The binder covered a largely helical, hydrophobic surface of the DUF433 domain-containing protein from Moorena, where tryptophan, leucine and isoleucine side chains were bordered by a loop and a few polar groups. All structures and effects described here were computed, and none was confirmed by experiment.

Target sequence: MIDTLEQTKPKNGLLNHWQLWRSLLETQPKEIYNLCLLALIEKLIEKFAIWVNSLVRDPNIMGGELIFPKSRLSVCRIAGRLNRGESPELIIEDYPYLSPIDLAFAQLYMEIYQ

Starting binder sequence: SFKEKFIKVLENVEEILEKILKKLKEEAEKAKEGSKEREELEDLIESLEEIIRFLKALRKIFENLN

Computed backbone of the complex, before any changes:
């Protein structure tokens, strides 16, 4: 199995990486995992990848920090507020154009790429 | 509950992938530095590490729900 993966070198984004490793997971006993839940993981990866592509860096805004689209709002700073226990509802009150999904994905982004 | 089942699936998948990652790192260390074999193993390792980080971060989010 590992030798087969050596013949395929995924160079693309997170979704392509997941699909490669998902094929290896499908060789495992099915009592270890649930195919519906693996499909959910893949769907979340797809949505997350689209969300990441919407983010912007502008050298004139927050020194080039990663920001939410059409805003001056730093992804890192929002994730930091959430990690310190600030209420998502209060953050959305301050920035109504953000959704709960934006906040969850911001936390996810910082955990993966920090 | 659904949350608990999803967390368990994430843990199971993480465990399988972590074992594969360990073996890939052992194979990479055996390969000569600078070789094509080592470069290919390191690329696979990076891709797998990214997936594992995604799964771990996702599990943390679900663990912290209500």
């Amino acid at each position: 199995m590992i030798d087969t993966l050596e013949q395929t070198k995924p160079k693309n984004g997170l979704l392509n990486h997941w699909q490669l490793w998902r094929s290896l997971l499908e060789t495992q006993p099915k009592e270890i995992y649930n195919l519906c839940l693996l499909a959910l993981i893949e769907k979340l990866i797809e949505k997350f990848a689209i969300w990441v592509n919407s983010l912007v860096r502008d050298p004139n805004i927050m020194g080039g920090e990663l920001i939410f689209p059409k805003s001056r709002l730093s992804v890192c700073r929002i994730a930091g507020r959430l990690n310190r226990g600030e209420s998502p509802e209060l953050i959305i009150e301050d920035y109504p154009y953000l959704s709960p999904i934006d906040l969850a994905f911001a936390q996810l982004y910082m955990e993966i790429y920090q | 509950s659904f949350k608990e089942k999803f967390i368990k699936v994430l843990e199971n998948v993480e465990e399988i992938l972590e074992k594969i990652l360990k073996k890939l790192k052992e194979e990479a260390e055996k390969a000569k530095e600078g070789s094509k074999e080592r470069e290919e193993l390191e690329d696979l390792i990076e891709s797998l590490e990214e997936i594992i980080r995604f799964l771990k971060a996702l599990r943390k989010i679900f663990e912290n729900l209500n």

The 66-residue minibinder used two helices. Helix 1 ran past target L25, I32, L37 and I41, helix 2 reached target L14, H17, F48 and the stretch from L108 to Y113, and both met target W21.

## Candidate 1: F6M/I51A

F6 in helix 1 lay against target L37, L40, I41 and L44, and I51 in helix 2 against target L14, H17 and W18. All told, the F6M/I51A variant was predicted to bind far more weakly than the start. M6 lost target L44, while A51 only grazed target L14 and W21. Reduced hydrophobic burial was the likely cause, although the two mutations were not separated.

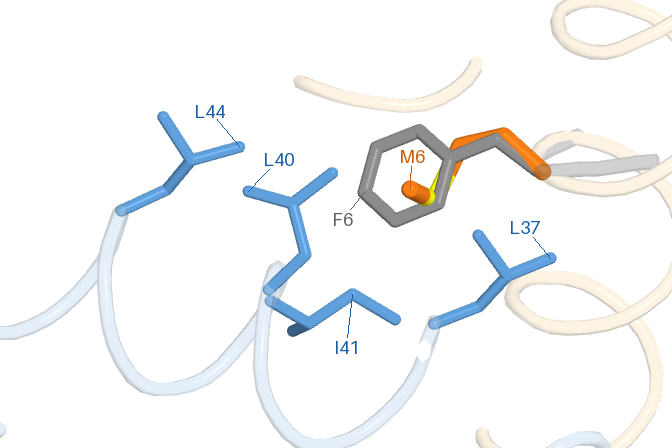
F6M with target L37, L40, I41 and L44, showing the old side chain in gray, the new one in orange and target residues in blue. Throughout, dashed lines are the polar contacts of just the one model drawn; the discussion ignores those that don't recur across predictions.

## Candidate 2: V13I/I16A

In helix 1, V13 touched target L25, and I16 touched target L25 and Q28. Carrying V13I/I16A, the binder was expected to attach more firmly, and it became the best design so far. I13 stayed on target L25, and A16 met target I32. Enlarging one side chain while trimming another a turn away may have seated the helix better.

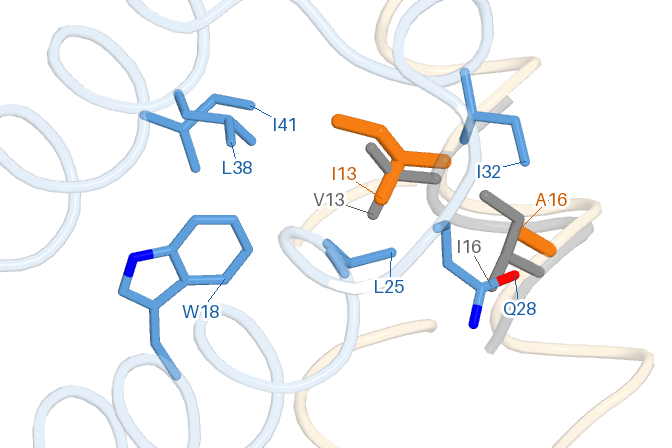
V13I/I16A with target W18, L25, Q28, I32, L38 and I41.

## Candidate 3: I20L

I20 in helix 1 rested on target L24. After I20L, the modelled binder held on more loosely than the best design so far. L20 found no lasting contact, suggesting that isoleucine's branching suited this spot better.

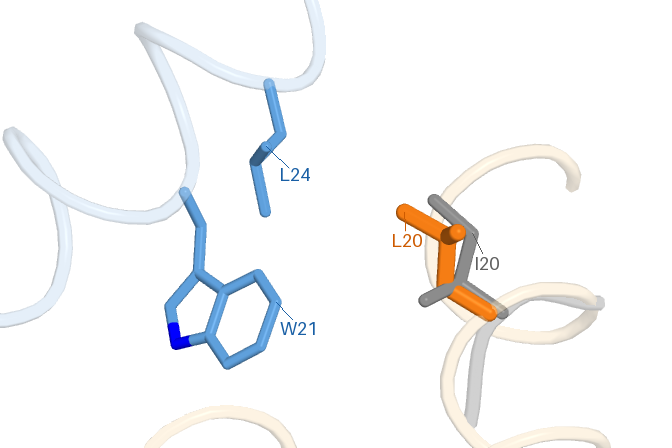
I20L with target W21 and L24.

## Candidate 4: N12E

N12 in helix 1 leaned on target I32. Versus the best design so far, the N12E variant was predicted to be much the weaker binder. E12 had no stable partner, perhaps because a longer, charged side chain was poorly accommodated beside the nonpolar isoleucine.

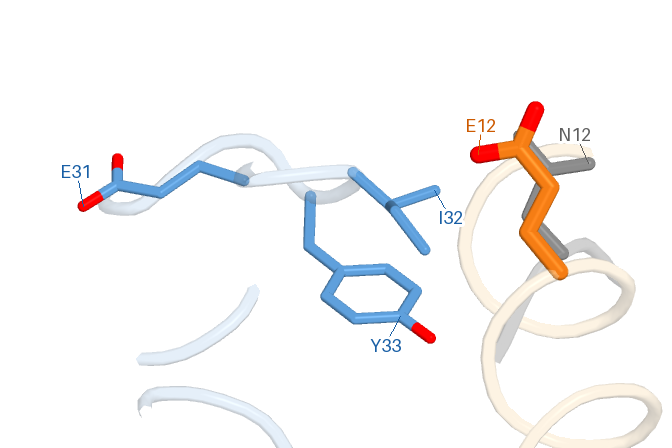
N12E with target E31, I32 and Y33.

## Candidate 5: A57L

A57 in helix 2 sat against target E111. A57L gave a far worse predicted binder. L57 added target L108, but binder K60 lost its salt bridge to target E111, and binder E50 and R53 lost packing against target Y113 and I112, respectively. The added bulk probably disturbed these neighbours.

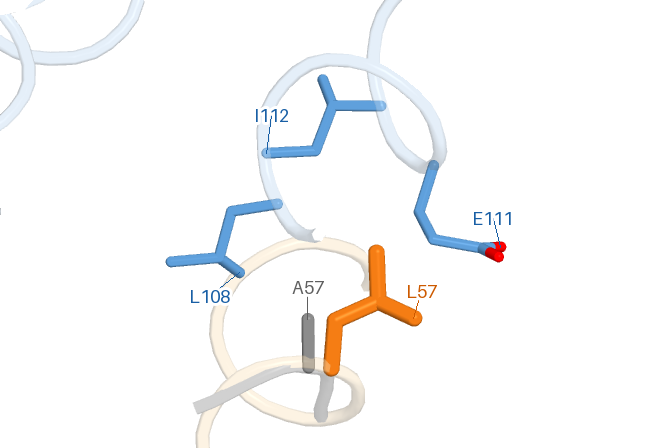
A57L with target L108, E111 and I112.

## Candidate 6: L17F

L17 in helix 1 contacted target L25. Assessed against the target, L17F showed a gain in computed affinity and was carried forward with V13I/I16A. F17 reached target W18 and W21 as well as L25, and binder E50 gained a hydrogen bond to the backbone of target G13. The broad aromatic ring presumably filled space beside the tryptophans that leucine had left open.

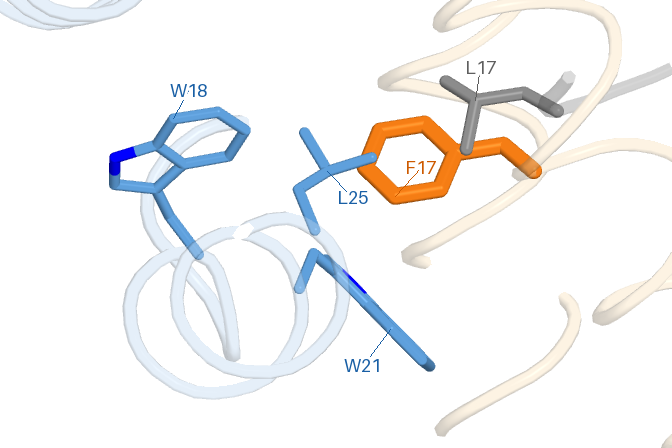
L17F with target W18, W21 and L25.

## Candidate 7: L24K/L48M

Binder L24 in helix 1 and L48 in helix 2 both pressed on target W21. Overall, the L24K/L48M variant was predicted to bind more weakly than the best design so far. M48 kept the contact, whereas K24 only brushed the ring. A thinner nonpolar cover over the tryptophan may have been responsible, though either mutation could have contributed.

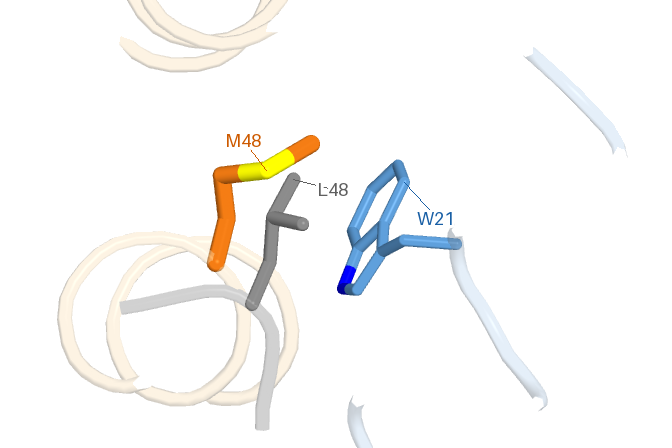
L48M with target W21.

## Candidate 8: L44V/E46D

In helix 2, binder L44 touched target H17 and W21, while E46 had no regular partner. With L44V/E46D, the binder was expected to attach less firmly. V44 retained only target W21, D46 remained unengaged, and binder F17 lost target W18. Valine's shorter reach was a plausible cause, as was the lower helix propensity of both new residues.

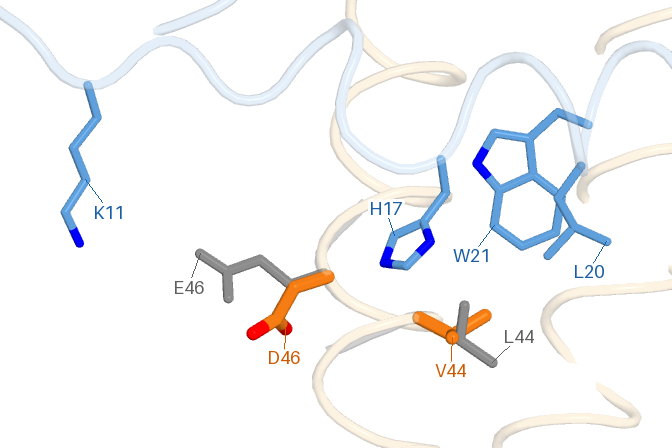
L44V/E46D with target K11, H17, L20 and W21.

## Candidate 9: F17I

Binder F17 spanned target W18, W21 and L25. After F17I, the predicted hold was far looser than that of the best design so far. The binder could not be placed reliably, so its new contacts were unknown. A smaller, β-branched side chain probably could not stand in for the ring.

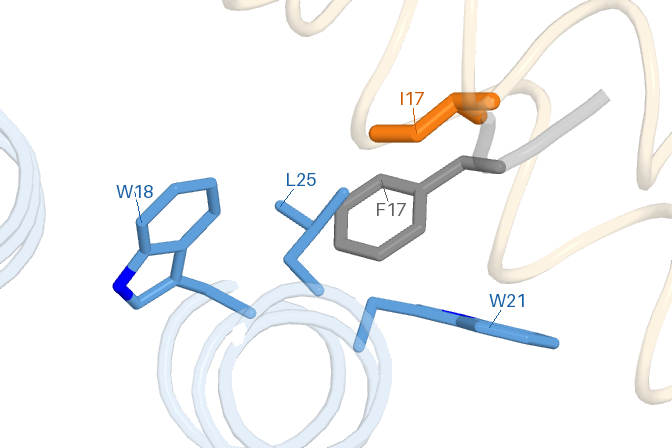
F17I with target W18, W21 and L25.

## Candidate 10: E50S/K60H

In helix 2, E50 lay against target G13, L14 and Y113, hydrogen bonding to the G13 backbone and to Y113, while K60 formed a salt bridge with target E111. Beside the best design so far, E50S/K60H was modelled as the weaker binder. S50 scarcely reached target L14, and H60 replaced the salt bridge with a hydrogen bond. Either loss of polar anchoring could have mattered.

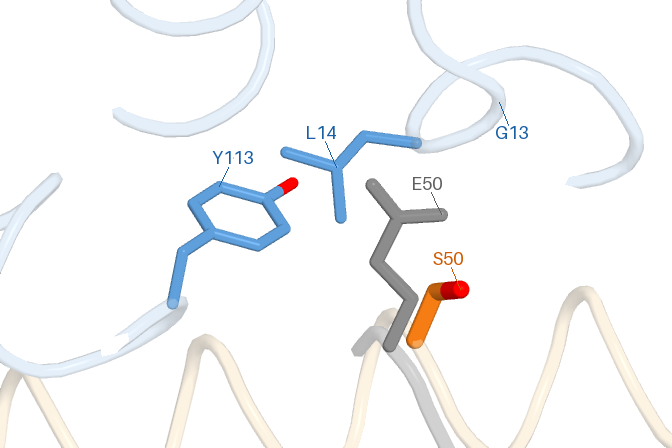
E50S with target G13, L14 and Y113.

## Candidate 11: I51L

Binder I51 nestled against target L14 and W18. I51L brought essentially no change in predicted binding and was not kept. L51 retained both partners and added target W21, while binder F17 lost target W18. The site apparently accepted either of these equally sized aliphatic residues.

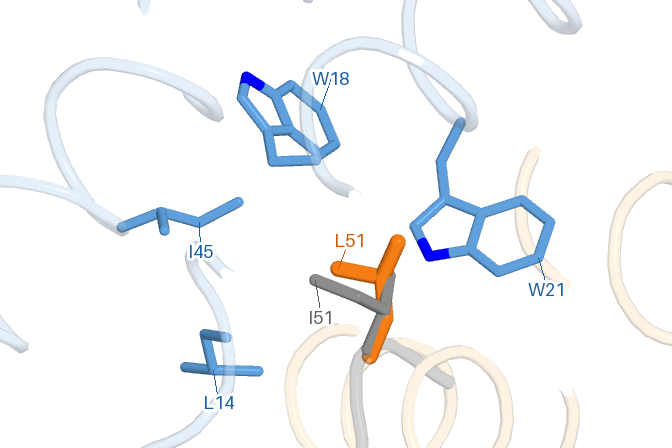
I51L with target L14, W18, W21 and I45.

## Candidate 12: A57K

The methyl group of binder A57 faced target E111. Variant A57K showed a loss in computed affinity. K57 lay against target Q107 and L108 instead, forming no salt bridge with target E111, and binder contacts around target H17 were rearranged. As with leucine, the position seemed to disfavor a larger side chain.

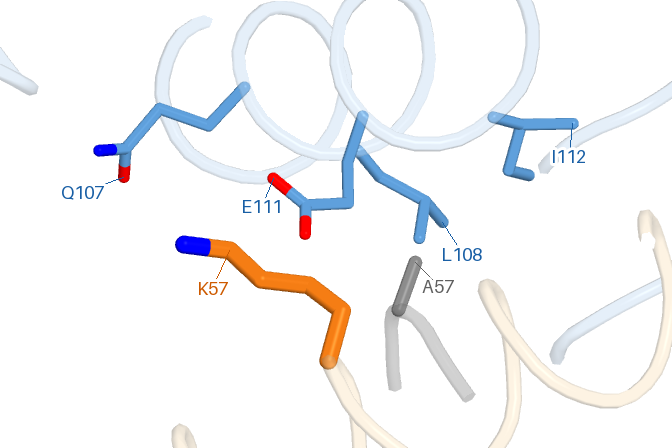
A57K with target Q107, L108, E111 and I112.

## Candidate 13: F17M/L44A

Binder F17 contacted target W18, W21 and L25, and binder L44 contacted target H17 and W21. Taken together, F17M/L44A was predicted to weaken binding greatly. M17 and A44 each kept only target W21. Both helices thus lost packing around the same tryptophan, a likely cause that could not be assigned to one mutation.

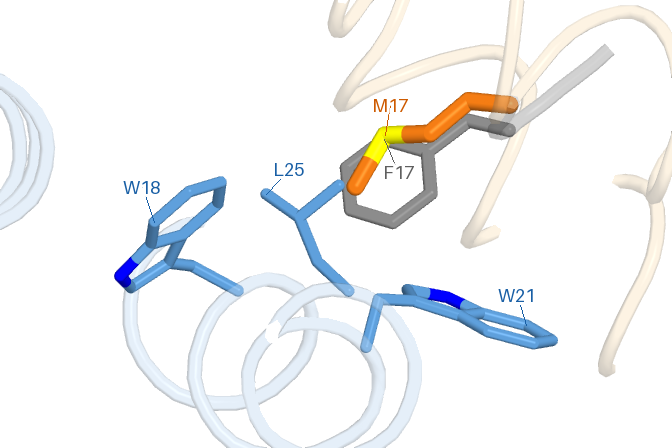
F17M with target W18, W21 and L25.

## Candidate 14: F54S/A57M

In helix 2, F54 sat among target L14, L44, I45, F48, L108 and I112, and A57 adjoined target E111. Carrying F54S/A57M, the binder was expected to attach far less firmly. No dependable bound arrangement emerged. Serine probably left the hydrophobic pocket unfilled, and methionine may have added crowding at binder position 57.

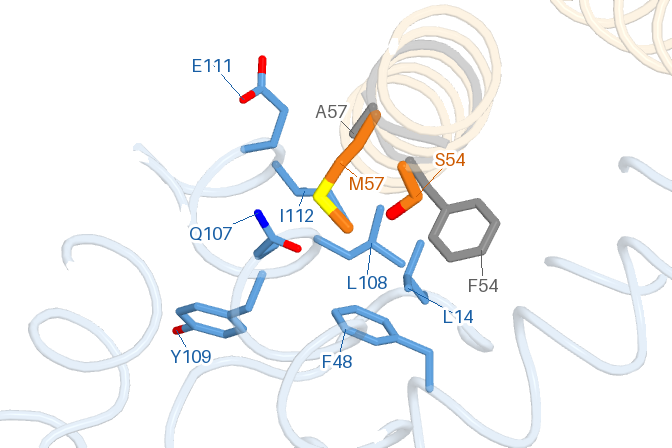
F54S/A57M laid onto the earlier design's pose, with target L14, F48, Q107, L108, Y109, E111 and I112.

## Candidate 15: F6V/A16V

In helix 1, F6 covered target L37, L40 and I41, while A16 by then only skimmed target L25. After F6V/A16V, the modelled binder held on about as tightly as the best design so far, which was retained. V6 kept only target L37, but V16 engaged target L25 and Q28. A gain at one site may have offset a loss at the other, or neither may have mattered much.

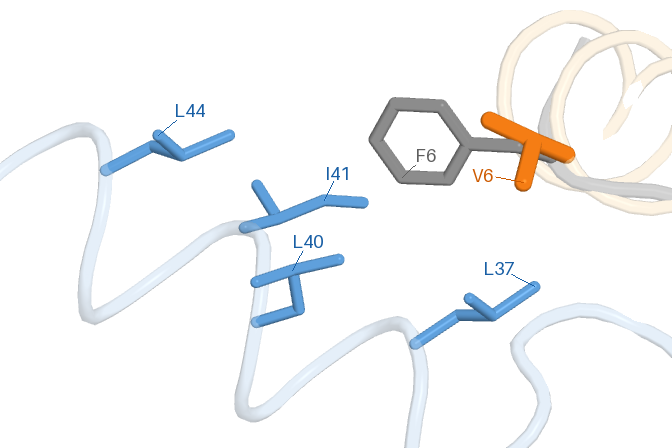
F6V with target L37, L40, I41 and L44.

## Candidate 16: L44F/F54M

Binder L44 bordered target H17 and W21, and binder F54 filled the pocket that included target I45, F48 and I112. Versus the best design so far, L44F/F54M was predicted to be by far the weaker binder. F44 touched only target W21, and M54 only target I45 and I112. Incomplete filling of the pocket was a likely factor, but the bulkier F44 could also have interfered.

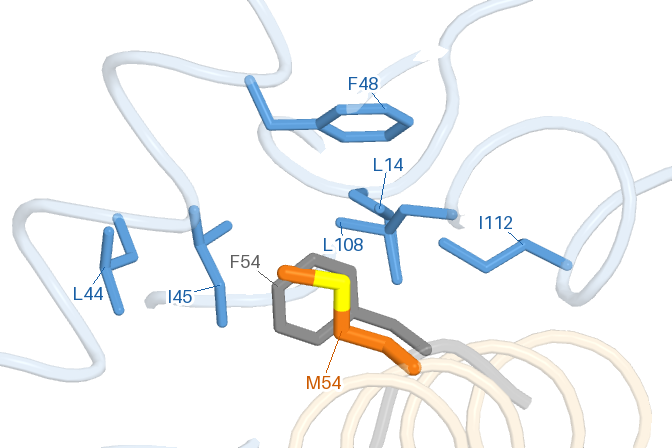
F54M with target L14, L44, I45, F48, L108 and I112.

## Candidate 17: S47N

S47 in helix 2 touched target H17 and W21, hydrogen bonding to the latter. S47N left predicted binding about the same and was not adopted. N47 preserved that bond and added others to the backbone of target G13 and L14, while binder E50 lost its contacts with those two residues. One set of loop interactions appeared to replace another.

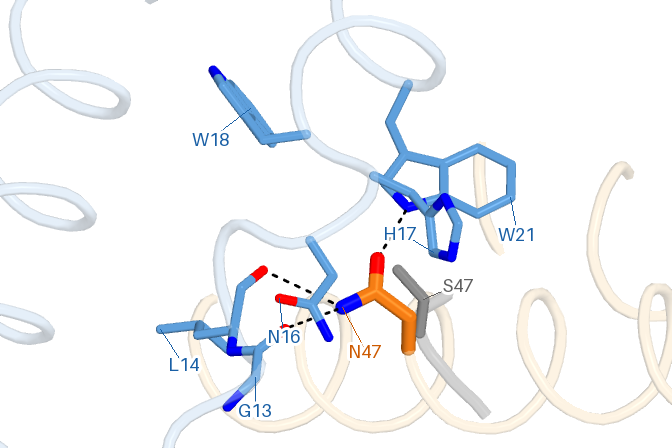
S47N with target G13, L14, N16, H17, W18 and W21.

## Candidate 18: I51D

Binder I51 made nonpolar contact with target L14 and W18. Evaluated against the target, I51D showed a large loss in computed affinity. The binder's placement was too uncertain to assign contacts. Burying a carboxylate was presumably costly at a site where leucine had been tolerated.

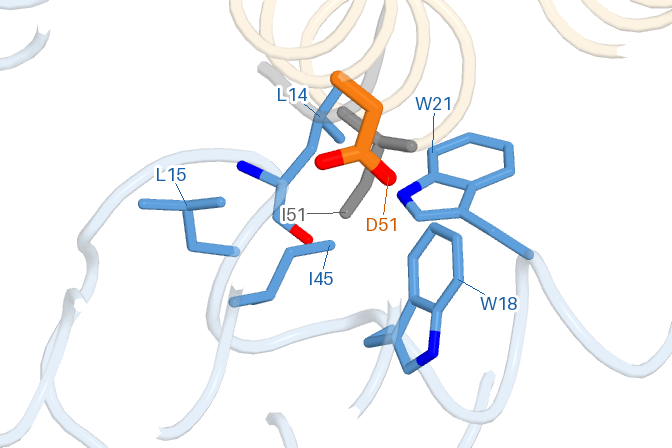
I51D with target L14, L15, W18, W21 and I45.

## Best design and target preferences

The best design overall carried V13I/I16A/L17F. It was predicted to bind far better than the start, with a confidently modelled interface.

Final binder sequence: SFKEKFIKVLENIEEAFEKILKKLKEEAEKAKEGSKEREELEDLIESLEEIIRFLKALRKIFENLN

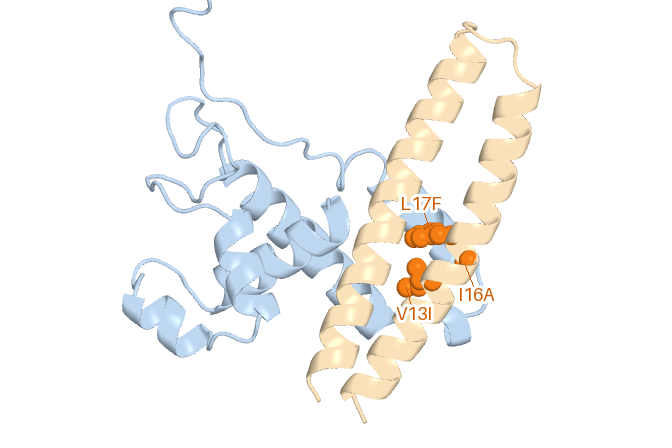
The final complex, with the target in pale blue, the binder in pale orange and the V13I/I16A/L17F side chains as orange spheres.

The predictions favored a hydrophobic interface built on two binder phenylalanines: F17 against target W18, W21 and L25, and F54 in the pocket around target F48, although F54 was changed only in paired mutations. They also favored isoleucine or leucine at binder position 51, isoleucine at 20, a small alanine at 57 and the I13/A16 pair. Paired mutations lent tentative support to binder leucines 24, 44 and 48 around target W21.

At the edges, the predictions favored binder N12 beside target I32, serine or asparagine at 47 to hydrogen bond with target W21, and, jointly, binder E50 and K60 facing target Y113 and E111. They disfavored negative charge at binder positions 12 and 51, added bulk at 57, and the loss of either central aromatic ring.